# Reading a minibinder's interface with a YdhG-like domain

A tryptophan sits on a strand of our target, a YdhG-like domain-containing protein, among tyrosines, a methionine and several charged side chains. What should a 64-residue, three-helix minibinder offer such a surface? Every structure and binding outcome here comes from computation, not from experiment.

Target sequence: MAKADNKTKPTQQSVTDFLNQVEHKQKRTDSFAILEMMKAQTGLEPKMWGDSIIGFGDYRYKYASGREGDWFLVGFSPRKQNLTLYIMAGINQYPELLKKLGKHKTSKACLYINKLADVDTSVLEDIIKKSAQYTAKHQSGC

Starting binder: GPNLSYDEAFDALPEFMDEVPDGISEEEGEKAFEEFEKQQNGKLSEEIVELMFNFFMPFLHANQ

This is the structural model for those sequences.
């Protein structure tokens, strides 16, 4: 039934065009670095999701209601106040990596950094890789 | 009428998610999100609601 299908989908807007519009030079440079980092850790190409989210991968998720939707495995958004990374496995799964990461703030699924220079990039890459792999394995096929 | 931007909506989403108890079922999660949406009093466009829901529900699934 079409009623059960979520309509949110990746857009055709160019990720590169979007990132080139980021006015803050350091944030723009860091965003391109994060883009390449996520591409490298996932082996996937980025797509725009909505106006401002860059997501990697997609899978079809079926909700208990029978509703279906598409979503990404890992993503990020250059925000006015920070760079937000979407760690879909849940950031609380990586407490030892977070201790080594450097300056950041968190919510359940979001990792906030001011700039890449504040963090250890190898630790960040490890978090990205682990979260994307976990999320891919735990998207239900049942 | 005036609606929240993507930026404003996605600033509110982490606060909602932090208040959701760990370990709830998918059905309980859907209900919690519906209450969150209701509290926004129609300020969220349908497109933004779907994007937020699609961020939230896979997070719950991955953390079961």
């Amino acid at each position: 039934m079409a009623k059960a299908d979520n309509k949110t989908k990746p857009t055709q807007q160019s990720v590169t065009d979007f990132l080139n519009q980021v006015e803050h030079k350091q944030k723009r440079t860091d965003s391109f670095a994060i883009l390449e980092m996520m591409k490298a850790q996932t082996g996937l190409e980025p797509k725009m999701w909505g106006d401002s989210i860059i997501g990697f991968g997609d899978y079809r998720y079926k909700y208990a209601s029978g509703r279906e939707g598409d979503w990404f495995l890992v993503g990020f958004s250059p925000r006015k106040q920070n760079l937000t990374l979407y760690i879909m496995a849940g950031i609380n799964q990586y407490p030892e990596l977070l201790k080594k990461l450097g300056k950041h703030k968190t919510s359940k699924a979001c990792l906030y950094i001011n700039k890449l220079a504040d963090v250890d990039t190898s630790v960040l890459e490890d978090i990205i890789k682990k979260s994307a792999q976990y999320t891919a394995k735990h998207q239900s096929g049942c | 009428g005036p609606n929240l931007s993507y930026d404003e909506a996605f600033d509110a989403l982490p606060e909602f998610m932090d208040e959701v108890p760990d370990g709830i079922s998918e059905e309980e999660g859907e209900k919690a999100f519906e209450e969150f949406e209701k509290q926004q009093n129609g300020k969220l466009s349908e497109e933004i609601v779907e994007l937020m829901f699609n961020f939230f529900m896979p997070f719950l699934h991955a953390n079961q």

The binder's first helix reaches target Asp51 and Arg79, its second meets target Tyr63, and its third lies across the tryptophan, Trp71. Each trial mutates the best binder so far, called the reference, and is compared with it.

## 1. F55Y/A62V

Binder Phe55 nestles among target Trp71, Tyr86, Met88, Ala109 and Cys110, while Ala62's backbone hydrogen-bonds to target Tyr134. What if both binder residues grow a little?

The variant is disfavored by the calculation and has no reliable pose. Burying a hydroxyl among hydrophobic neighbors may be costly, though the mutations cannot be separated.

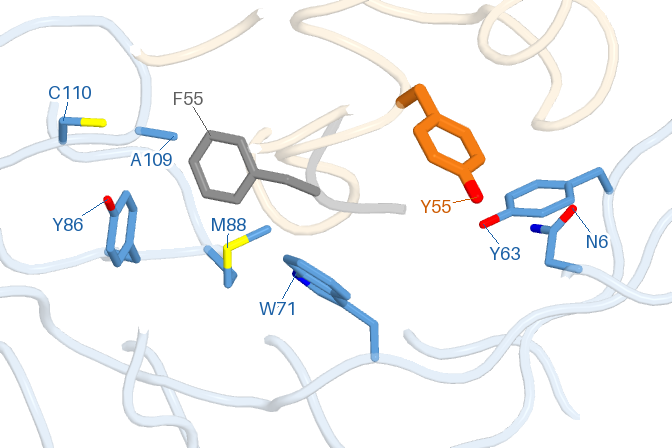
F55Y overlaid on the reference pose, with the old side chain gray, the new one orange, and target residues including Trp71, Tyr86 and Met88 blue. Here and below, any dashes link polar atoms that lie close in one sampled model; the text follows the consensus of the predictions, so the two can differ.

## 2. D7E/M17A/E26V

Binder Asp7 forms a salt bridge with target Arg79, Met17's backbone bonds to target Lys108, and Glu26 touches target Tyr63 and bonds to Ala64's backbone. How does replacing all three play out?

The design is expected to be a weaker binder. Its contacts are uncertain, but valine's side chain could not supply glutamate's hydrogen bond.

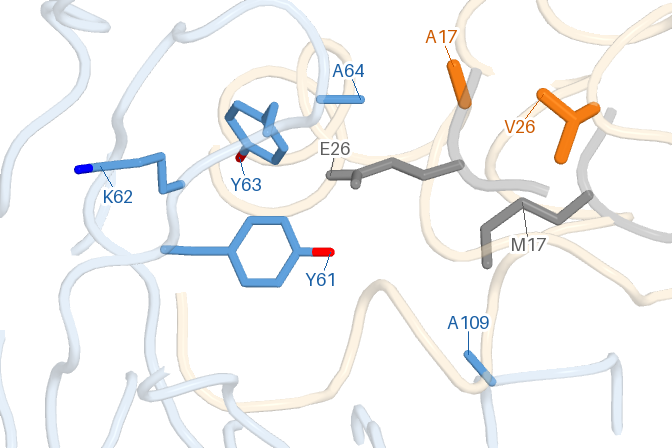
E26V and M17A overlaid on the reference pose, near target Tyr63, Ala64 and Ala109.

## 3. E50H/L51K/F59D

On helix 3, Glu50 meets target Asn6, Leu51 meets target Thr8 and Trp71, and Phe59 rests on target Met88, Gly90, Lys108 and Ala109. What does rearranging charge here do?

It comes out behind in the prediction, without a dependable placement. Putting charges on two hydrophobic contacts is a plausible cause.

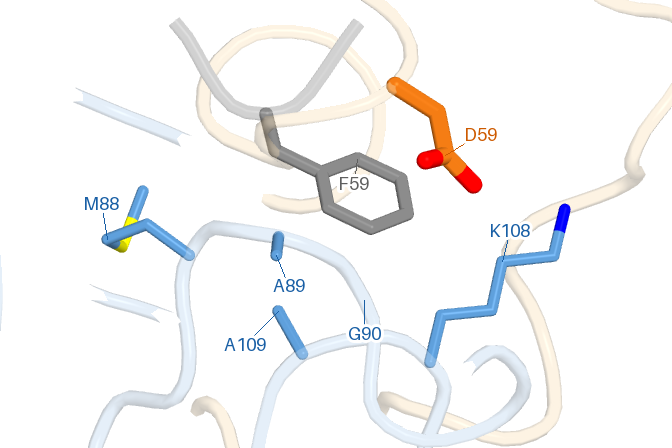
F59D overlaid on the reference pose, beside target Met88, Gly90 and Lys108.

## 4. L51K/F59L

Suppose binder Leu51, against target Trp71, again becomes lysine, while Phe59, against target Met88, stays hydrophobic. What then?

This variant is predicted to bind more weakly. With no trustworthy pose, we can suspect either the lysine's charge or the loss of the broad aromatic ring.

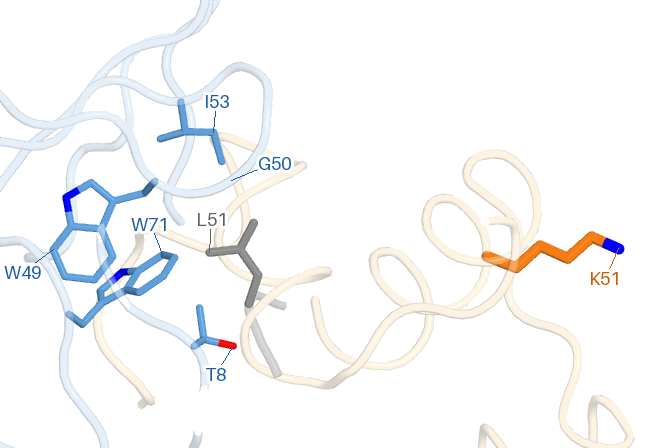
L51K overlaid on the reference pose, near target Thr8, Trp49 and Trp71.

## 5. D7K/E26R

Binder Asp7 pairs with target Arg79, and Glu26 engages target Tyr63 and Ala64. What happens when both charges are reversed?

The calculation disfavors the pair and leaves the docking uncertain. Lysine may repel the target's arginine, and the new arginine cannot accept hydrogen bonds as glutamate does.

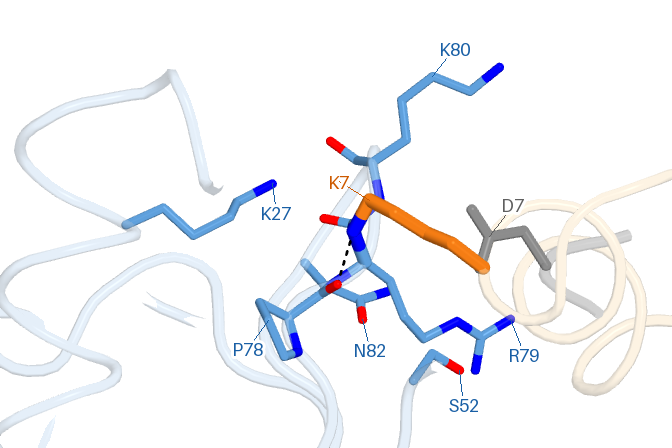
D7K beside target Arg79 and Lys80.

## 6. E26R/E30D

Binder Glu26 lies against target Tyr63 and Ala64, while Glu30 only grazes target Tyr63 and Ser65. What if the mutations are confined to this helix?

A weaker binder is expected. No firm pose emerges, but the recurring arginine suggests that position 26 matters.

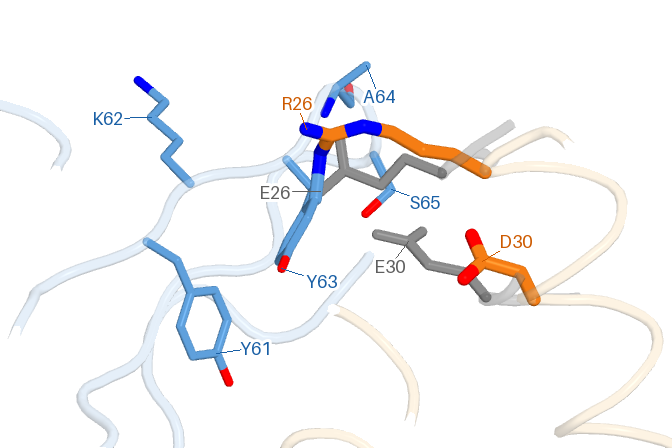
E26R and E30D along target Tyr63, Ala64 and Ser65.

## 7. F10M/E50R

Binder Phe10 leans on target Ile53, and Glu50 on target Asn6. How do long, flexible replacements fare?

They come out behind in the prediction, with the complex poorly defined. Methionine may fill the ring's space less well, although the charge reversal could equally be responsible.

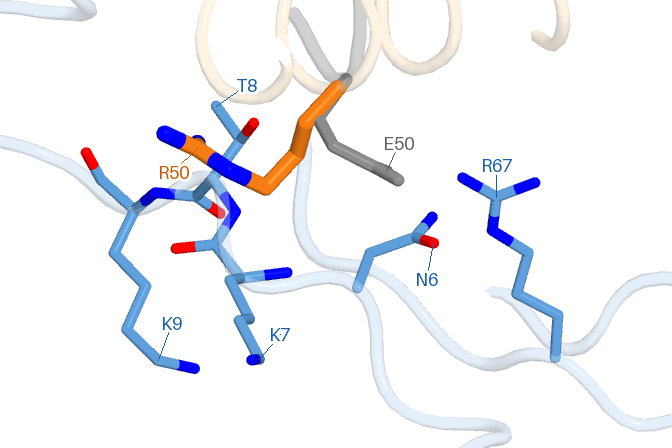
E50R overlaid on the reference pose, near target Asn6, Lys7 and Arg67.

## 8. E47D/L51Q/F59S

Binder Glu47 brushes target Thr8, Leu51 contacts target Thr8 and Trp71, and Phe59 covers target Met88. What follows from making this face more polar?

Binding is predicted to weaken. The new contacts cannot be trusted, but little serine probably leaves much of phenylalanine's space empty.

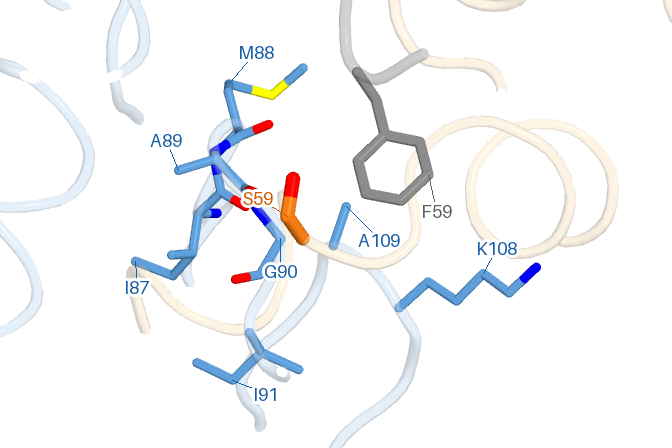
F59S overlaid on the reference pose, facing target Met88, Gly90 and Ala109.

## 9. D18W/D22Y/E50L

Binder Asp18 bonds to the backbone of target Lys108, Asp22 pairs with that lysine's charge, and Glu50 touches target Asn6. What if all three acids give way to greasier residues?

The variant is disfavored by the calculation, which cannot place it convincingly. Losing the polar hold on the lysine is one possible reason.

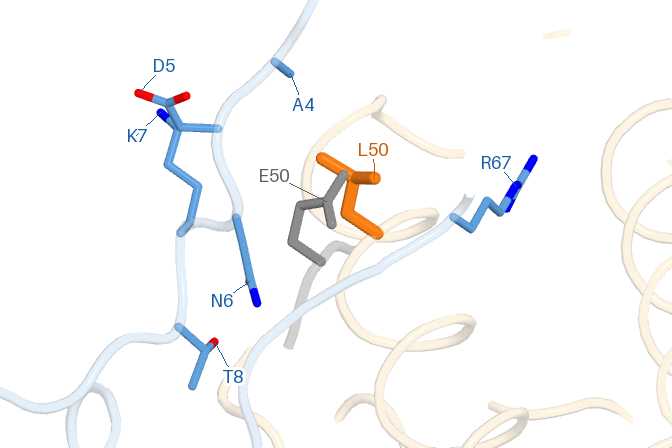
E50L near target Asn6, Lys7 and Thr8.

## 10. P21L/E26I

Pro21, in a binder loop, skims target Lys108, while Glu26 bonds to the backbone of target Ala64. How do branched hydrocarbons serve here?

The design is expected to bind more weakly, and its pose is unsettled. Isoleucine forfeits a side-chain hydrogen bond, and removing proline may loosen the loop.

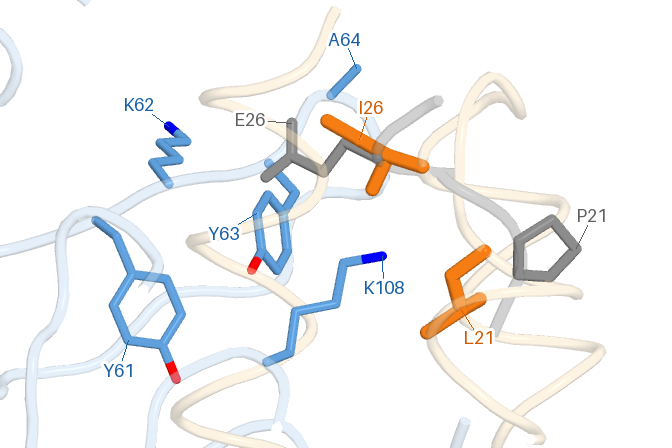
E26I and P21L with target Tyr63, Ala64 and Lys108.

## 11. M17V/E50L/F55Y

Binder Met17 bonds through its backbone to target Lys108, Glu50 meets target Asn6, and Phe55 sits against target Trp71 and Tyr86. How does tyrosine do in this company?

The combination falls behind in the prediction, without a credible pose. Both designs carrying F55Y have lost, which casts suspicion on the hydroxyl without isolating it.

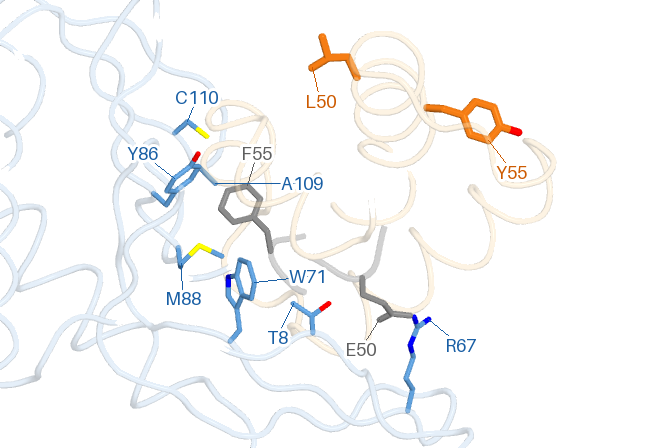
F55Y and E50L overlaid on the reference pose, with target Thr8, Trp71 and Tyr86.

## 12. P14A/L51N/F55L

Binder Pro14 lightly touches target Ser107, Cys110 and Tyr112, while Leu51 and Phe55 both press on target Trp71. What would you expect from these replacements?

The prediction is about level, so the starting design remains the reference. Binder Leu55 keeps target Trp71, Tyr86 and Met88, while the new Ala14 and Asn51 make only glancing contacts. Apparently position 55 can manage without a ring, and position 51 can tolerate a small, neutral polar residue.

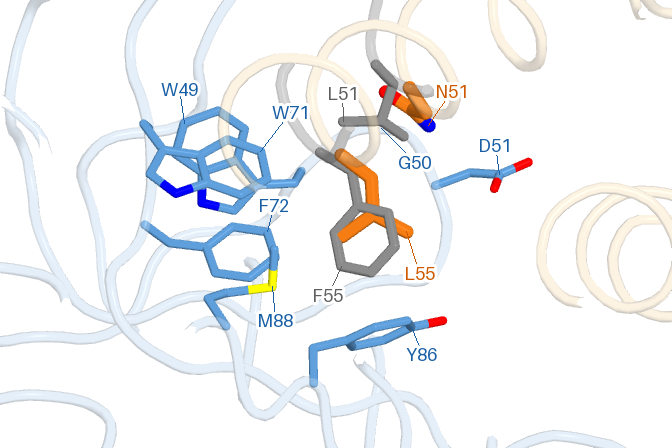
F55L and L51N with target Gly50, Trp71, Tyr86 and Met88.

## 13. F10L/M17A

Binder Phe10 contacts target Ile53, and Met17's backbone bonds to target Lys108. What does trimming both side chains do?

The calculation disfavors it and yields no reliable contacts. Alanine can still make a backbone bond, so lost packing, at the interface or within the binder, seems the likelier cause.

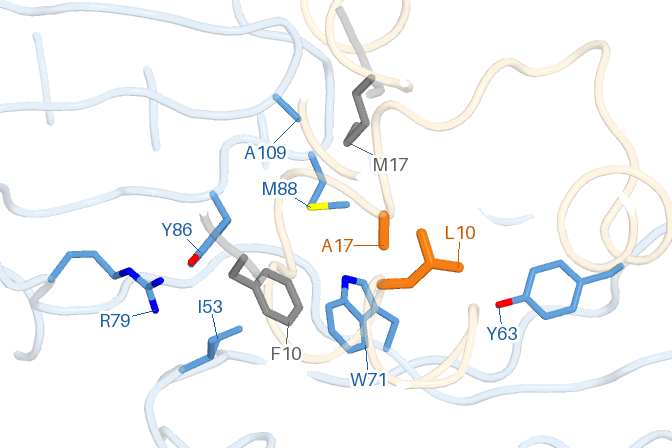
F10L and M17A overlaid on the reference pose, near target Ile53, Tyr86 and Ala109.

## 14. Y6E/P14E/A62V

Binder Tyr6 rests on target Gly50 and Asp51, Pro14 hardly reaches target Tyr112, and Ala62's backbone bonds to target Tyr134. What do two acids and a valine bring?

This design is predicted to bind far more tightly and becomes the reference. Binder Glu6 hydrogen-bonds to the backbone of target Asp51 and Ser52 and to the serine's side chain, despite the aspartate's like charge nearby. Binder Glu14 forms a salt bridge with target Arg79, bonds to Tyr112 and lies against Cys110. Binder Val62 fits against target Tyr134, Thr135 and His138. Each mutation adds contacts, so all may contribute.

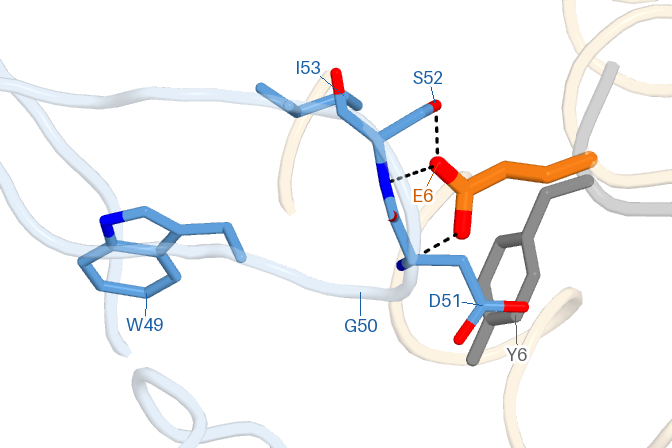
Y6E beside target Gly50, Asp51 and Ser52.

## 15. E30L/L51K

In the new reference, binder Glu30 bonds to target Ser65, and Leu51 lies against target Trp49, Gly50 and Trp71. What if one loses a charge and the other gains one?

The variant comes out far behind in the prediction. Binder Leu30 merely grazes target Arg67, and Lys51 pairs with target Asp51. The pose shifts, and binder Glu6 loses its packing there and its bond to that aspartate's backbone. The new salt bridge seemingly cannot repay what is lost.

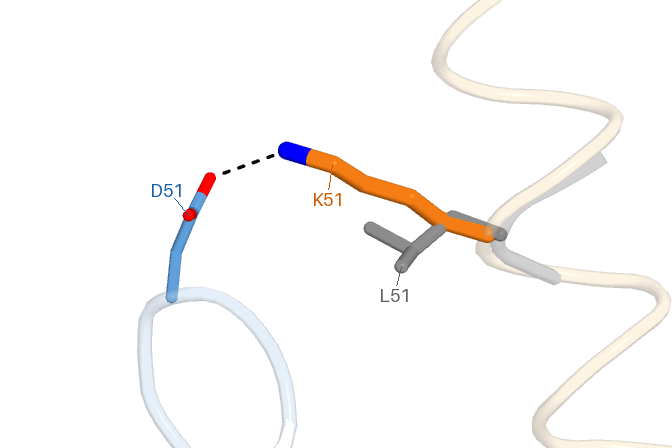
L51K and target Asp51, with the reference binder overlaid on the variant's pose.

## 16. D7E/D11E

Binder Asp7 and Asp11 both form salt bridges with target Arg79, and Asp7 also bonds to the backbone of target Lys80. Does an extra methylene in each matter?

The pair is favored by the calculation and is carried forward as the reference. Both salt bridges disappear: binder Glu7 lies along target Arg79 and Lys80, keeping the bond to the latter, while Glu11 scarcely touches the target. Binder Phe10 gains target Trp71 and Tyr86, though some packing elsewhere is lost. With binder Glu14 still pairing with the arginine, the helix may be free to settle more snugly.

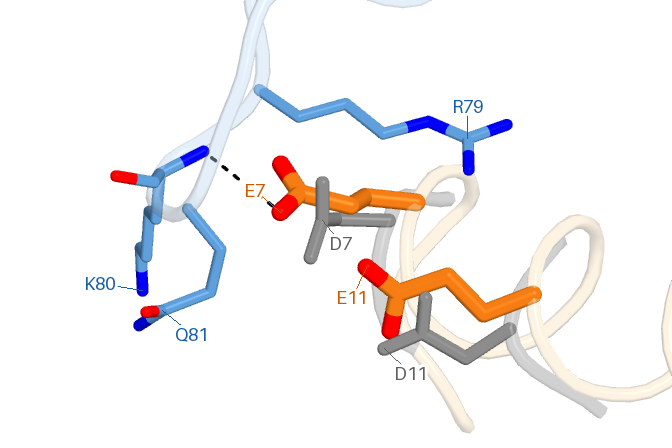
D7E and D11E beside target Arg79, Lys80 and Gln81.

## 17. E26D/N54L

Binder Glu26 reaches target Tyr63 and Ala64, while Asn54 sits on target Gly69 and Trp71. What comes of shortening the acid and swapping the amide for leucine?

A much weaker binder is expected. Binder Asp26 loses the packing and hydrogen bond, suggesting that reach matters as well as charge. Binder Leu54 keeps target Trp71 but, along with Glu50, picks up contacts near the target's N terminus, while binder Phe10 loses the tryptophan. Either mutation could be responsible.

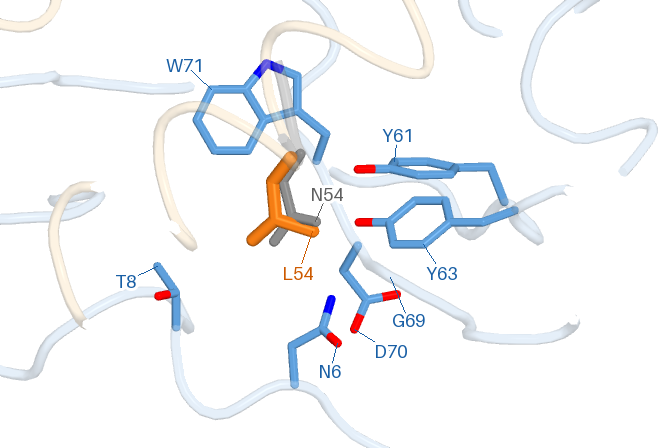
N54L among target Asn6, Thr8, Gly69 and Trp71.

## 18. E7R/D18Q/D22E

Binder Glu7 bonds to the backbone of target Lys80, Asp18 bonds to that of target Lys108, and Asp22 pairs with the latter's charge. What happens when one acid is reversed, one neutralized and one lengthened?

The variant is predicted to bind far more weakly. Binder Gln18 preserves the old contacts, but Arg7 loses the hydrogen bond and Glu22 loses the salt bridge. Those losses, plus a positive charge beside target Arg79, probably explain the drop.

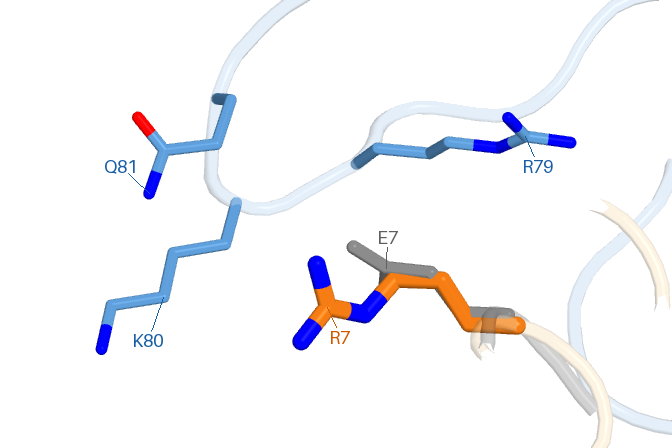
E7R beside target Arg79, Lys80 and Gln81.

## What this target wants

The best design comes from trial 16. It carries Y6E/D7E/D11E/P14E/A62V, has a confidently modelled interface, and is predicted to bind far more tightly than the start.

Final binder: GPNLSEEEAFEALEEFMDEVPDGISEEEGEKAFEEFEKQQNGKLSEEIVELMFNFFMPFLHVNQ

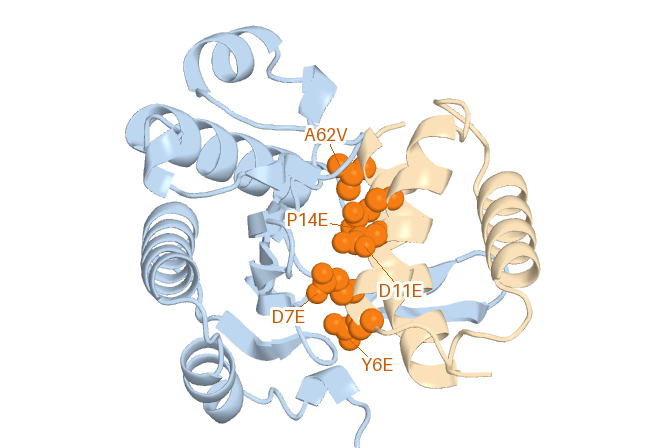
The final complex, with the target pale blue, the binder pale orange, and side chains that differ from the start as orange spheres.

Because mutations always came in groups, preferences at single positions are inferences. The predictions favor a hydrophobic center, with binder Phe10, Leu51, Phe55 and Phe59 covering the patch around target Trp71, Tyr86 and Met88, and Val62 against target Tyr134. Leucine at 55 and asparagine at 51 are tolerated together, alongside P14A.

Around that center, they favor binder acids of suitable length: Glu6 for target Ser52, Glu7 for the backbone of target Lys80, Glu14 for target Arg79 and Tyr112, Asp22 for target Lys108, and Glu26 for target Tyr63 and Ala64. They disfavor designs with positive charge at binder positions 7, 26 or 51, tyrosine at 55, a shorter or hydrophobic residue at 26, or no aromatic ring at 10 or 59.